Target, the phycobilisome degradation protein NblA from Oscillatoriales: MVIQGNFYKLTISEIFCQIWRSGKITYLERWGLMSALLKDSLTPDEIDAINRLLHAVRRGWLRVEE

Starting design, an 86-residue minibinder: NKKLSAEEKWEKIEEILERAAKSEDGKFTEEDKEELMEIFKGLSKKTISLFKSLFLPFVMKSGKIKDEKEIQVVAEFLEILDKLLQ

Structure prediction before any mutation:
Amino acid sequence: MVIQGNFYKLTISEIFCQIWRSGKITYLERWGLMSALLKDSLTPDEIDAINRLLHAVRRGWLRVEE
Amino acid sequence: NKKLSAEEKWEKIEEILERAAKSEDGKFTEEDKEELMEIFKGLSKKTISLFKSLFLPFVMKSGKIKDEKEIQVVAEFLEILDKLLQ
């Protein structure tokens, strides 16, 4: 099983802006979010922002792109 | 003593999942479980919960899991994360 991603160049804030503007979460953005979580470098506000993204997906306001 | 980058953590996760997927029963060894838990050591329960919530849908929607053994391996991984959340 290979979970391969590219080096992600955007800051977490830039990732949030892209997602909310587009209404979707791309594979690369998912990789970036998960990588930021593993790095353990997120502020509480950034953690809350990710949680809000997940709520939006569950509500159907954002879609997960393949 | 352990300074794994996010990329190195991903490489370890992928290696461990691949080993389990190639095993006869699709189960992690105790050593595999310890390695996985070490990768998440020190992360808050909120961080682990968010990672878990992102992991399953992203992996399943990729279309890269087509084998029942791989599905079992993912399920075992999520159970390990659940233990860290308790």
């Amino acid at each position: 099983m290979v979970i391969q991603g590219n080096f992600y160049k955007l800051t977490i804030s830039e990732i949030f802006c892209q997602i909310w503007r587009s209404g979707k979460i791309t594979y690369l953005e998912r990789w970036g979010l998960m990588s930021a979580l593993l790095k353990d470098s997120l502020t509480p506000d950034e953690i809350d922002a990710i949680n809000r993204l997940l709520h939006a997906v569950r509500r159907g306001w954002l879609r997960v792109e393949e | 003593n352990k300074k794994l980058s996010a990329e190195e953590k991903w490489e370890k996760i992928e290696e461990i999942l691949e080993r389990a997927a190639k095993s006869e029963d699709g189960k992690f060894t105790e050593e595999d479980k310890e390695e996985l838990m070490e990768i998440f050591k020190g992360l808050s329960k909120k961080t682990i919960s968010l990672f878990k919530s992102l992991f399953l849908p992203f992996v399943m929607k990729s279309g890269k899991i087509k084998d029942e053994k791989e599905i079992q391996v993912v399920a075992e991984f999520l159970e390990i994360l659940d233990k860290l959340l308790q």

The site centred on a helical target surface bearing W31, M34, L37 and L38, with further contacts at I47, I50, N51 and the N-terminal loop. Binder helix 1 met it through K9, W10 and their neighbours, and helix 3 through a nonpolar row of L50, F51, L54, F55 and F58. All structures and mutation effects were inferred from computational predictions, not measured. Each step began from the best design so far, called the parent.

## Step 1: L43→I

The binder was altered by L43→I, and its predicted grip stayed about the same. This loop residue kept its contact with target D40 and added L38, suggesting room for a differently branched side chain of equal size. The parent was retained.

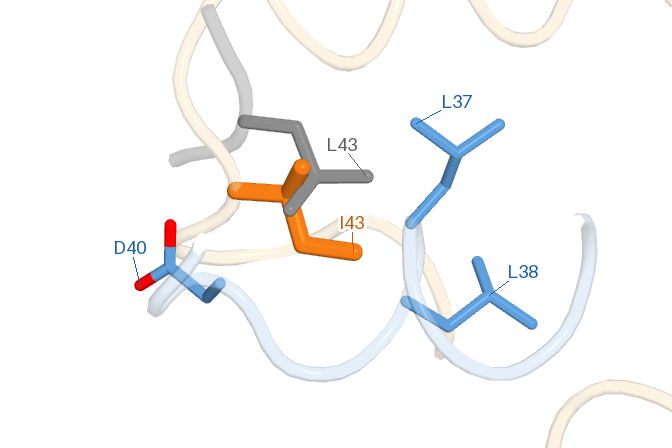
L43→I, with the old side chain in gray, the new in orange and target L37, L38 and D40 in blue. Only one of the repeated predictions is pictured each time, with dashes for its possible hydrogen bonds; some don't hold up in repeat predictions, and the text doesn't count them.

## Step 2: I39→M

I39→M had no clear effect on predicted binding and was not kept. In helix 2, isoleucine had made no steady target contact, and methionine only grazed target L38.

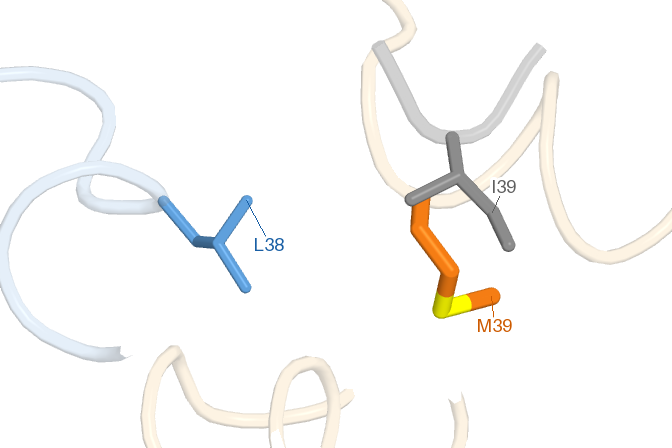
I39→M beside target L38.

## Step 3: L50→Q + L54→M

The binder bearing L50→Q + L54→M was predicted to engage the target less tightly than the parent, and was dropped. In helix 3, Q50 hydrogen-bonded to target N51 but gave up packing on I50, while M54 added target L37 and I50. Binder K9 and I13 lost target L38. A polar amide may have suited this largely nonpolar patch poorly, but neither mutation was tested alone.

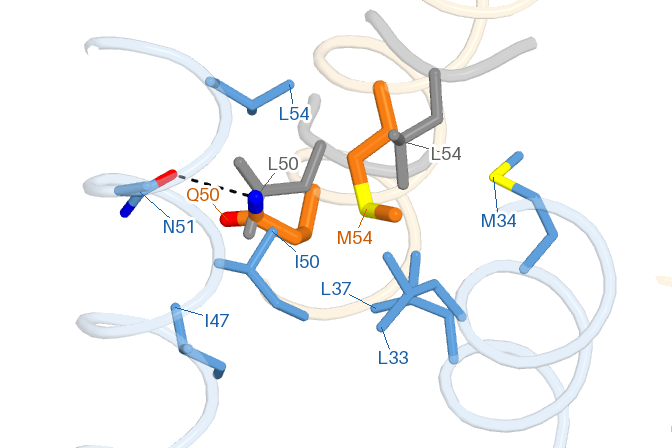
L50→Q + L54→M among target L33, M34, L37, I47, I50, N51 and L54.

## Step 4: L43→R + E70→L

In brief, L43→R + E70→L was predicted to be far worse, and was discarded. R43 formed a salt bridge with target D40, but binder W10 and I13 stopped packing against target L38. In helix 4, L70 lost the glutamate's marginal contact with target M1. Either mutation could have been responsible.

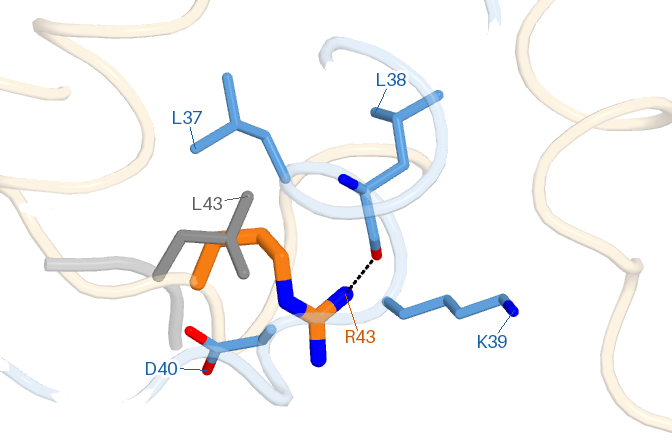
L43→R near target L37, L38, K39 and D40.

## Step 5: L43→W

For L43→W, predicted binding was down, and the parent stood. Tryptophan left target D40 for L37 and L38, while binder F40 lost target L38 and binder T47 and L50 lost target L37. The bulky ring probably displaced its neighbours.

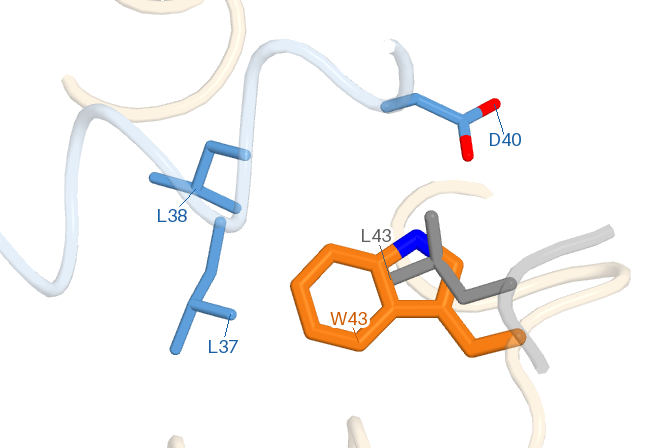
L43→W with target L37, L38 and D40.

## Step 6: L17→H

The binder was altered by L17→H, which tightened its predicted grip. Leucine in helix 1 had only brushed target M1, whereas histidine rested against it, as did binder F55. Binder I13 lost target L38. A flat ring may have given the flexible methionine a better surface to lie on. This design became the parent.

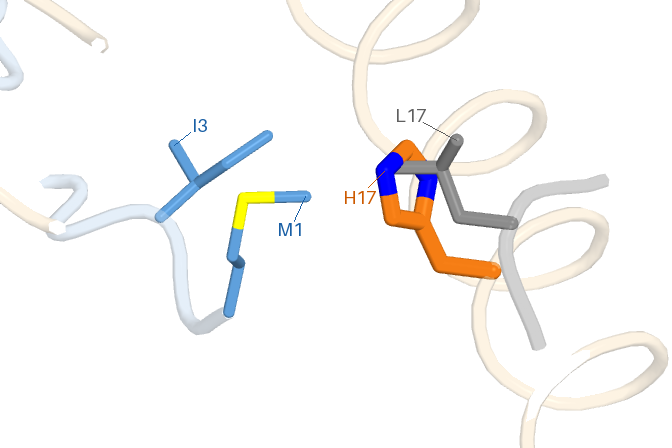
L17→H beside target M1 and I3.

## Step 7: E7→D + L43→I

E7→D + L43→I weakened predicted binding and was not adopted. In helix 1, where E7 had lacked a steady partner, D7 hydrogen-bonded to target W31 and S35. I43 again added target L38. However, the binder shifted, breaking hydrogen bonds from its K9 to the target L38 backbone and from its W10 to target S35. These losses may have outweighed the new bonds.

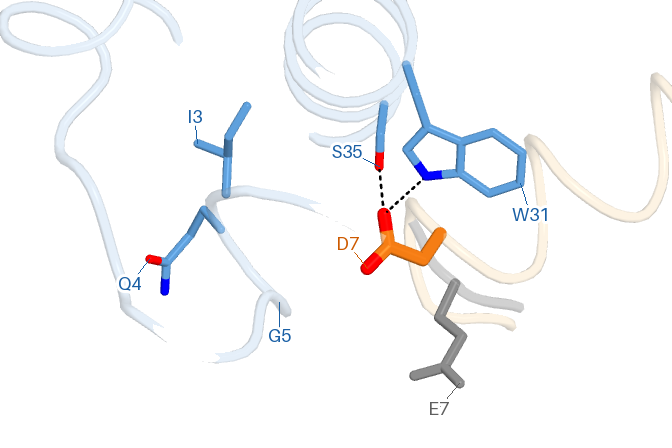
E7→D with target I3, Q4, G5, W31 and S35.

## Step 8: F58→L

The binder bearing F58→L engaged the target far less tightly in the model, so the parent was kept. Phenylalanine in helix 3 had spanned target Y27, R30 and W31, while leucine reached only R30. The binder moved, again losing its K9 and W10 hydrogen bonds. Leucine was perhaps too short to brace this end of the interface.

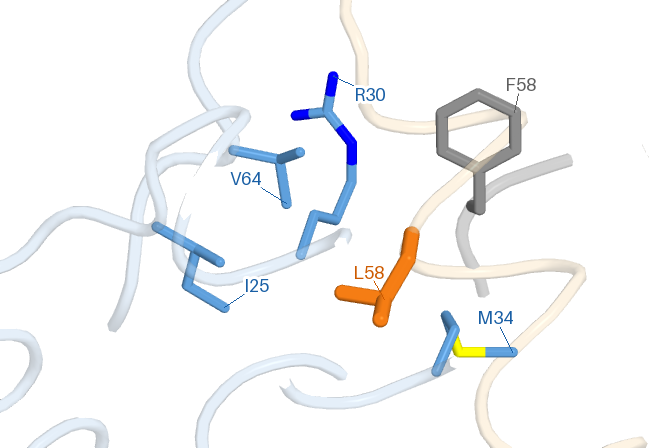
F58→L with target I25, R30, M34 and V64, the old binder overlaid on the new pose.

## Step 9: E7→D + K61→G

In a word, the prediction for E7→D + K61→G was neutral. D7 came to rest against target N6, and G61 in helix 3, like the lysine before it, scarcely met target E66. Neither original side chain seemed essential to this parent, which was retained.

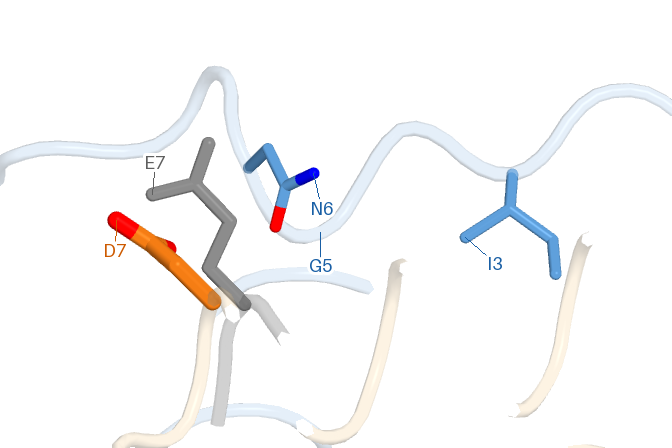
E7→D near target I3, G5 and N6.

## Step 10: K41→A + L43→I

For K41→A + L43→I, computed binding was down, and the pair was dropped. Loop position 41 had no steady target contact before or after, and I43 added target L38. The binder shifted and lost its K9 and W10 hydrogen bonds. The resemblance to step 7 cast suspicion on I43, although it had been neutral alone in the starting design.

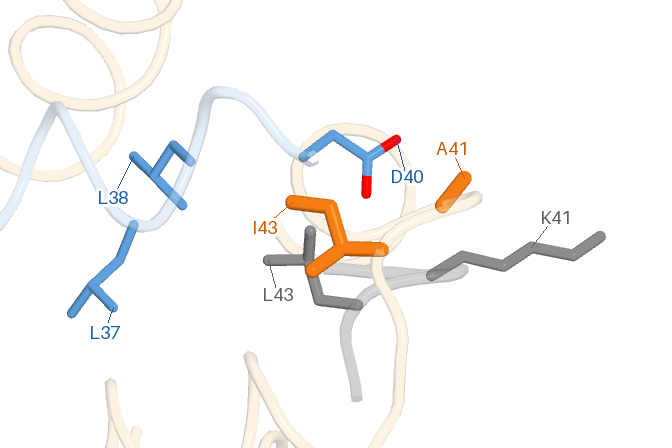
K41→A + L43→I with target L37, L38 and D40.

## Step 11: E7→D

The binder was altered by E7→D alone, leaving its modelled grip much as it was. Aspartate made only a glancing contact with target K9, where glutamate had made no steady one. The loss in step 7 therefore probably involved L43→I. The parent was unchanged.

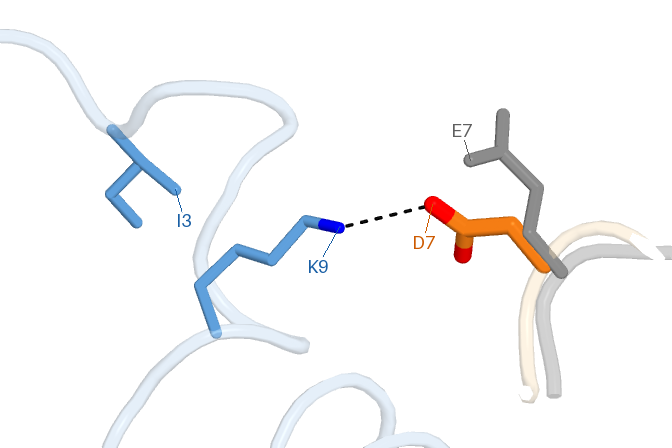
E7→D with target I3 and K9.

## Step 12: F51→I

F51→I greatly weakened predicted binding and was rejected. This central helix 3 residue kept target M34 but exchanged L38 for L37. The pose changed, the binder's K9 and W10 hydrogen bonds broke, and its L50 left target I50. A smaller, β-branched side chain apparently could not fill the ring's place.

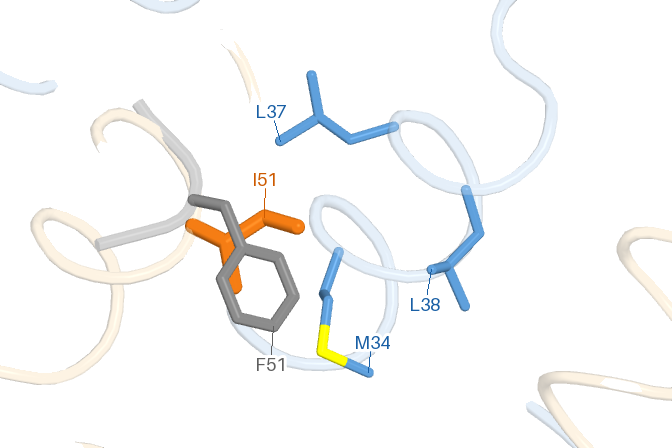
F51→I against target M34, L37 and L38.

## Step 13: L50→F + S62→E

The binder bearing L50→F + S62→E was predicted to hold the target far less tightly than the parent, and was set aside. F50 kept target L37, I50 and N51 and added I47 and L54, but binder F55 lost target M1. Loop position 62 remained without a steady partner. Neither the larger ring nor the added charge was isolated, and the contacts did not explain so large a drop.

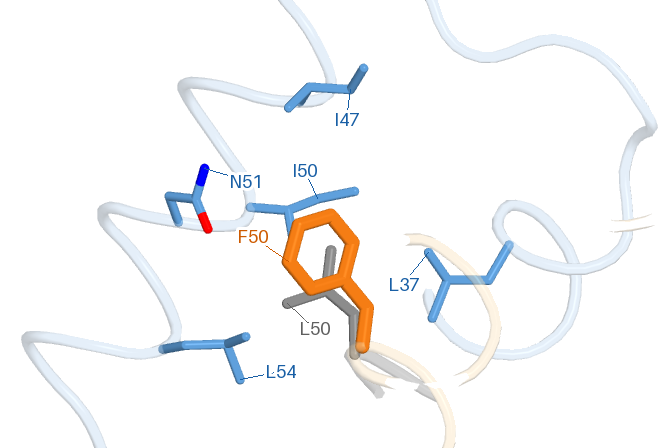
L50→F among target L37, I47, I50, N51 and L54.

## Step 14: F58→K

Summed up in a word, F58→K was neutral in the prediction, and the parent stayed. Lysine kept target Y27 and R30, lost W31, and reached V64, E65 and E66. Its long chain and positive tip near these acidic residues may have compensated for the ring in a way leucine could not.

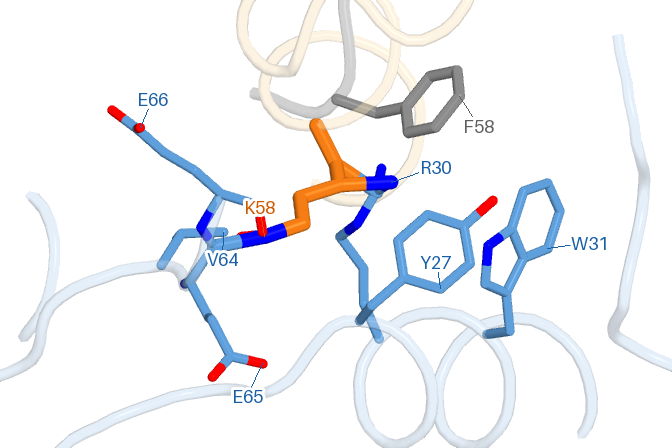
F58→K with target Y27, R30, W31, V64, E65 and E66.

## Step 15: E11→D + H17→W

For E11→D + H17→W, predicted binding was up. In helix 1, D11 hydrogen-bonded to target N6, whereas E11 had had no steady contact, and W17 covered target I3 as well as M1. The binder's E7 backbone also bonded to target N6, and its W10 gained target G5 and N6. Together the mutations appeared to secure the target's N-terminal loop, though their separate shares were unknown. Both were carried into the new parent.

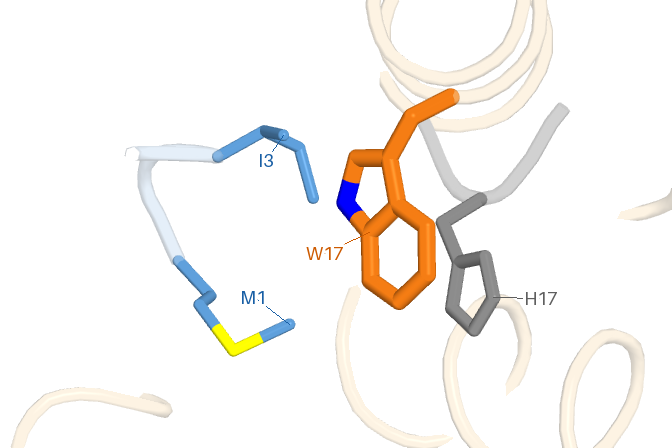
H17→W beside target M1 and I3.

## Step 16: R19→S + K61→G

The binder was altered by R19→S + K61→G, and its predicted grip loosened sharply. Position 19 in helix 1 had no steady target contact in either form, and position 61 lost only a faint one with target E66. Elsewhere, binder E7 lost target N6 and binder W10 lost target G5. The effect may have been indirect, since serine and glycine favor helices less than the residues they replaced. The pair was discarded.

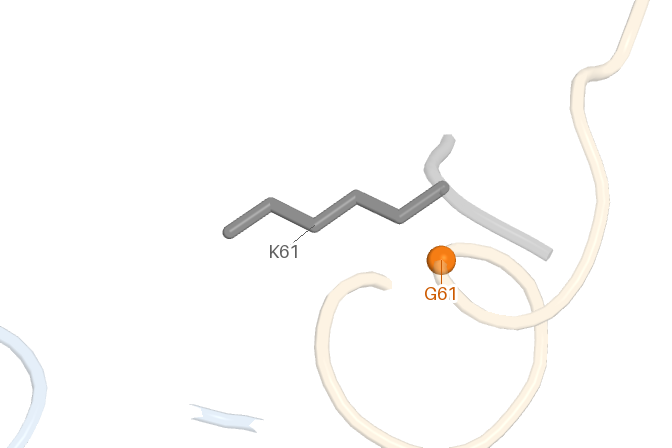
K61→G, with no target residue close enough to be drawn.

## Step 17: G42→A

G42→A strongly weakened computed binding and was not kept. Both loop residues merely skimmed target D40, so local contacts offered no explanation. Binder K46 gained a salt bridge to target D48, but binder E7 and W10 lost target N6 and G5, respectively. Glycine may have allowed a backbone turn that alanine disfavored.

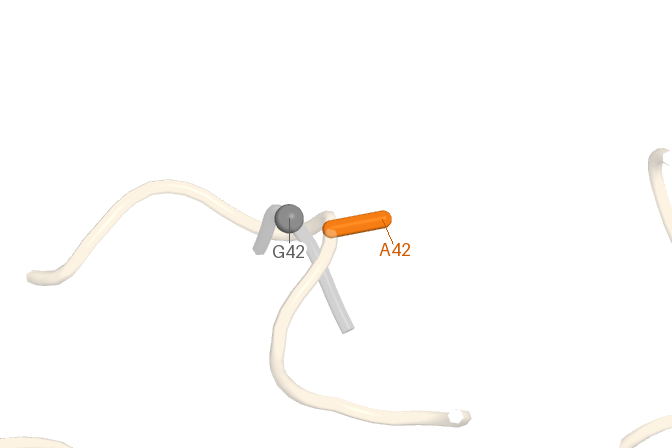
G42→A, with no target residue near enough to show.

## Step 18: F58→L + K64→S

The binder bearing F58→L + K64→S was expected to engage the target far less tightly than the parent, which remained in place. L58 kept target Y27, R30, W31 and M34 but lost M1. Loop residue 64 left target Y27 and only brushed M1. The binder's E7 backbone bond to target N6 and its W17 contact with target I3 also disappeared. Step 8 made leucine a plausible cause, but serine could have contributed.

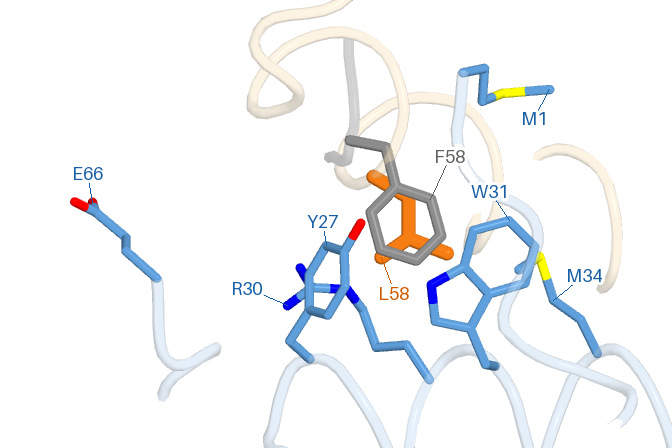
F58→L with target M1, Y27, R30, W31, M34 and E66.

## Step 19: E70→F

Put briefly, the prediction for E70→F was far worse, and the mutation was dropped. Glutamate in helix 4 had lain against target M1 and hydrogen-bonded to its backbone. Phenylalanine, whose ring cannot form that bond, made no steady contact, and binder E7 lost target N6. This suggested that E70 helped tether the target's N-terminus.

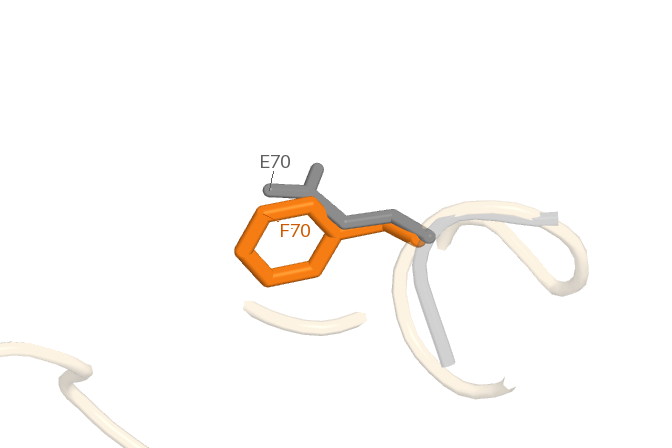
E70→F, with the old binder overlaid on the new pose and no target residue close enough to be drawn.

## The final design and what the target favors

The best design came from step 15. It differed from the start by E11→D + L17→W and was predicted to bind far better, with a confidently modelled interface.

Final design: NKKLSAEEKWDKIEEIWERAAKSEDGKFTEEDKEELMEIFKGLSKKTISLFKSLFLPFVMKSGKIKDEKEIQVVAEFLEILDKLLQ

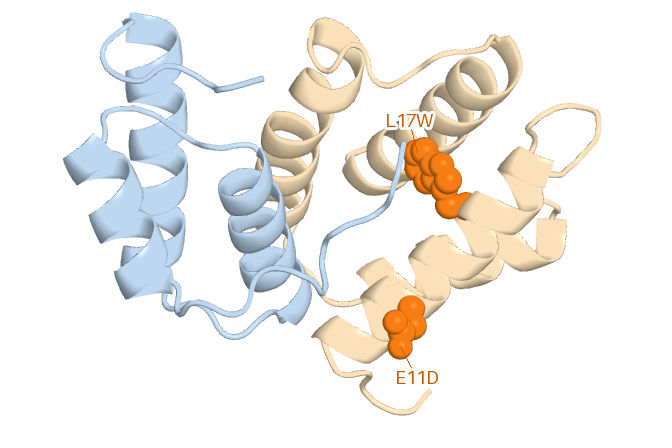
The whole final complex, with the target in pale blue, the binder in pale orange and side chains that differ from the start as orange spheres.

The predictions favored a nonpolar core over target M34, L37 and L38, supplied by aromatic W10, F40, F51 and F55 and by L50 and L54 of the binder. Hydrogen bonds from binder K9 to the target L38 backbone and from binder W10 to target S35 accompanied the preferred pose. Binder position 58 suited phenylalanine and, in an earlier parent, tolerated lysine.

Both gains involved the target's N-terminal loop. There, the predictions favored a binder with an aromatic ring at position 17 against target M1 and I3, and glutamate at 70 bonded to the M1 backbone. Aspartate at 11 bonded to target N6, although it was tested only alongside W17.

On the binder, the predictions disfavored isoleucine at 51, leucine at 58, tryptophan at 43, phenylalanine at 70 and alanine in place of G42. Glutamine or phenylalanine at 50 and arginine at 43 also fared poorly, but were tried only in pairs. New hydrogen bonds or salt bridges did not ensure better predicted binding when existing contacts with target L38 or the N-terminal loop were lost.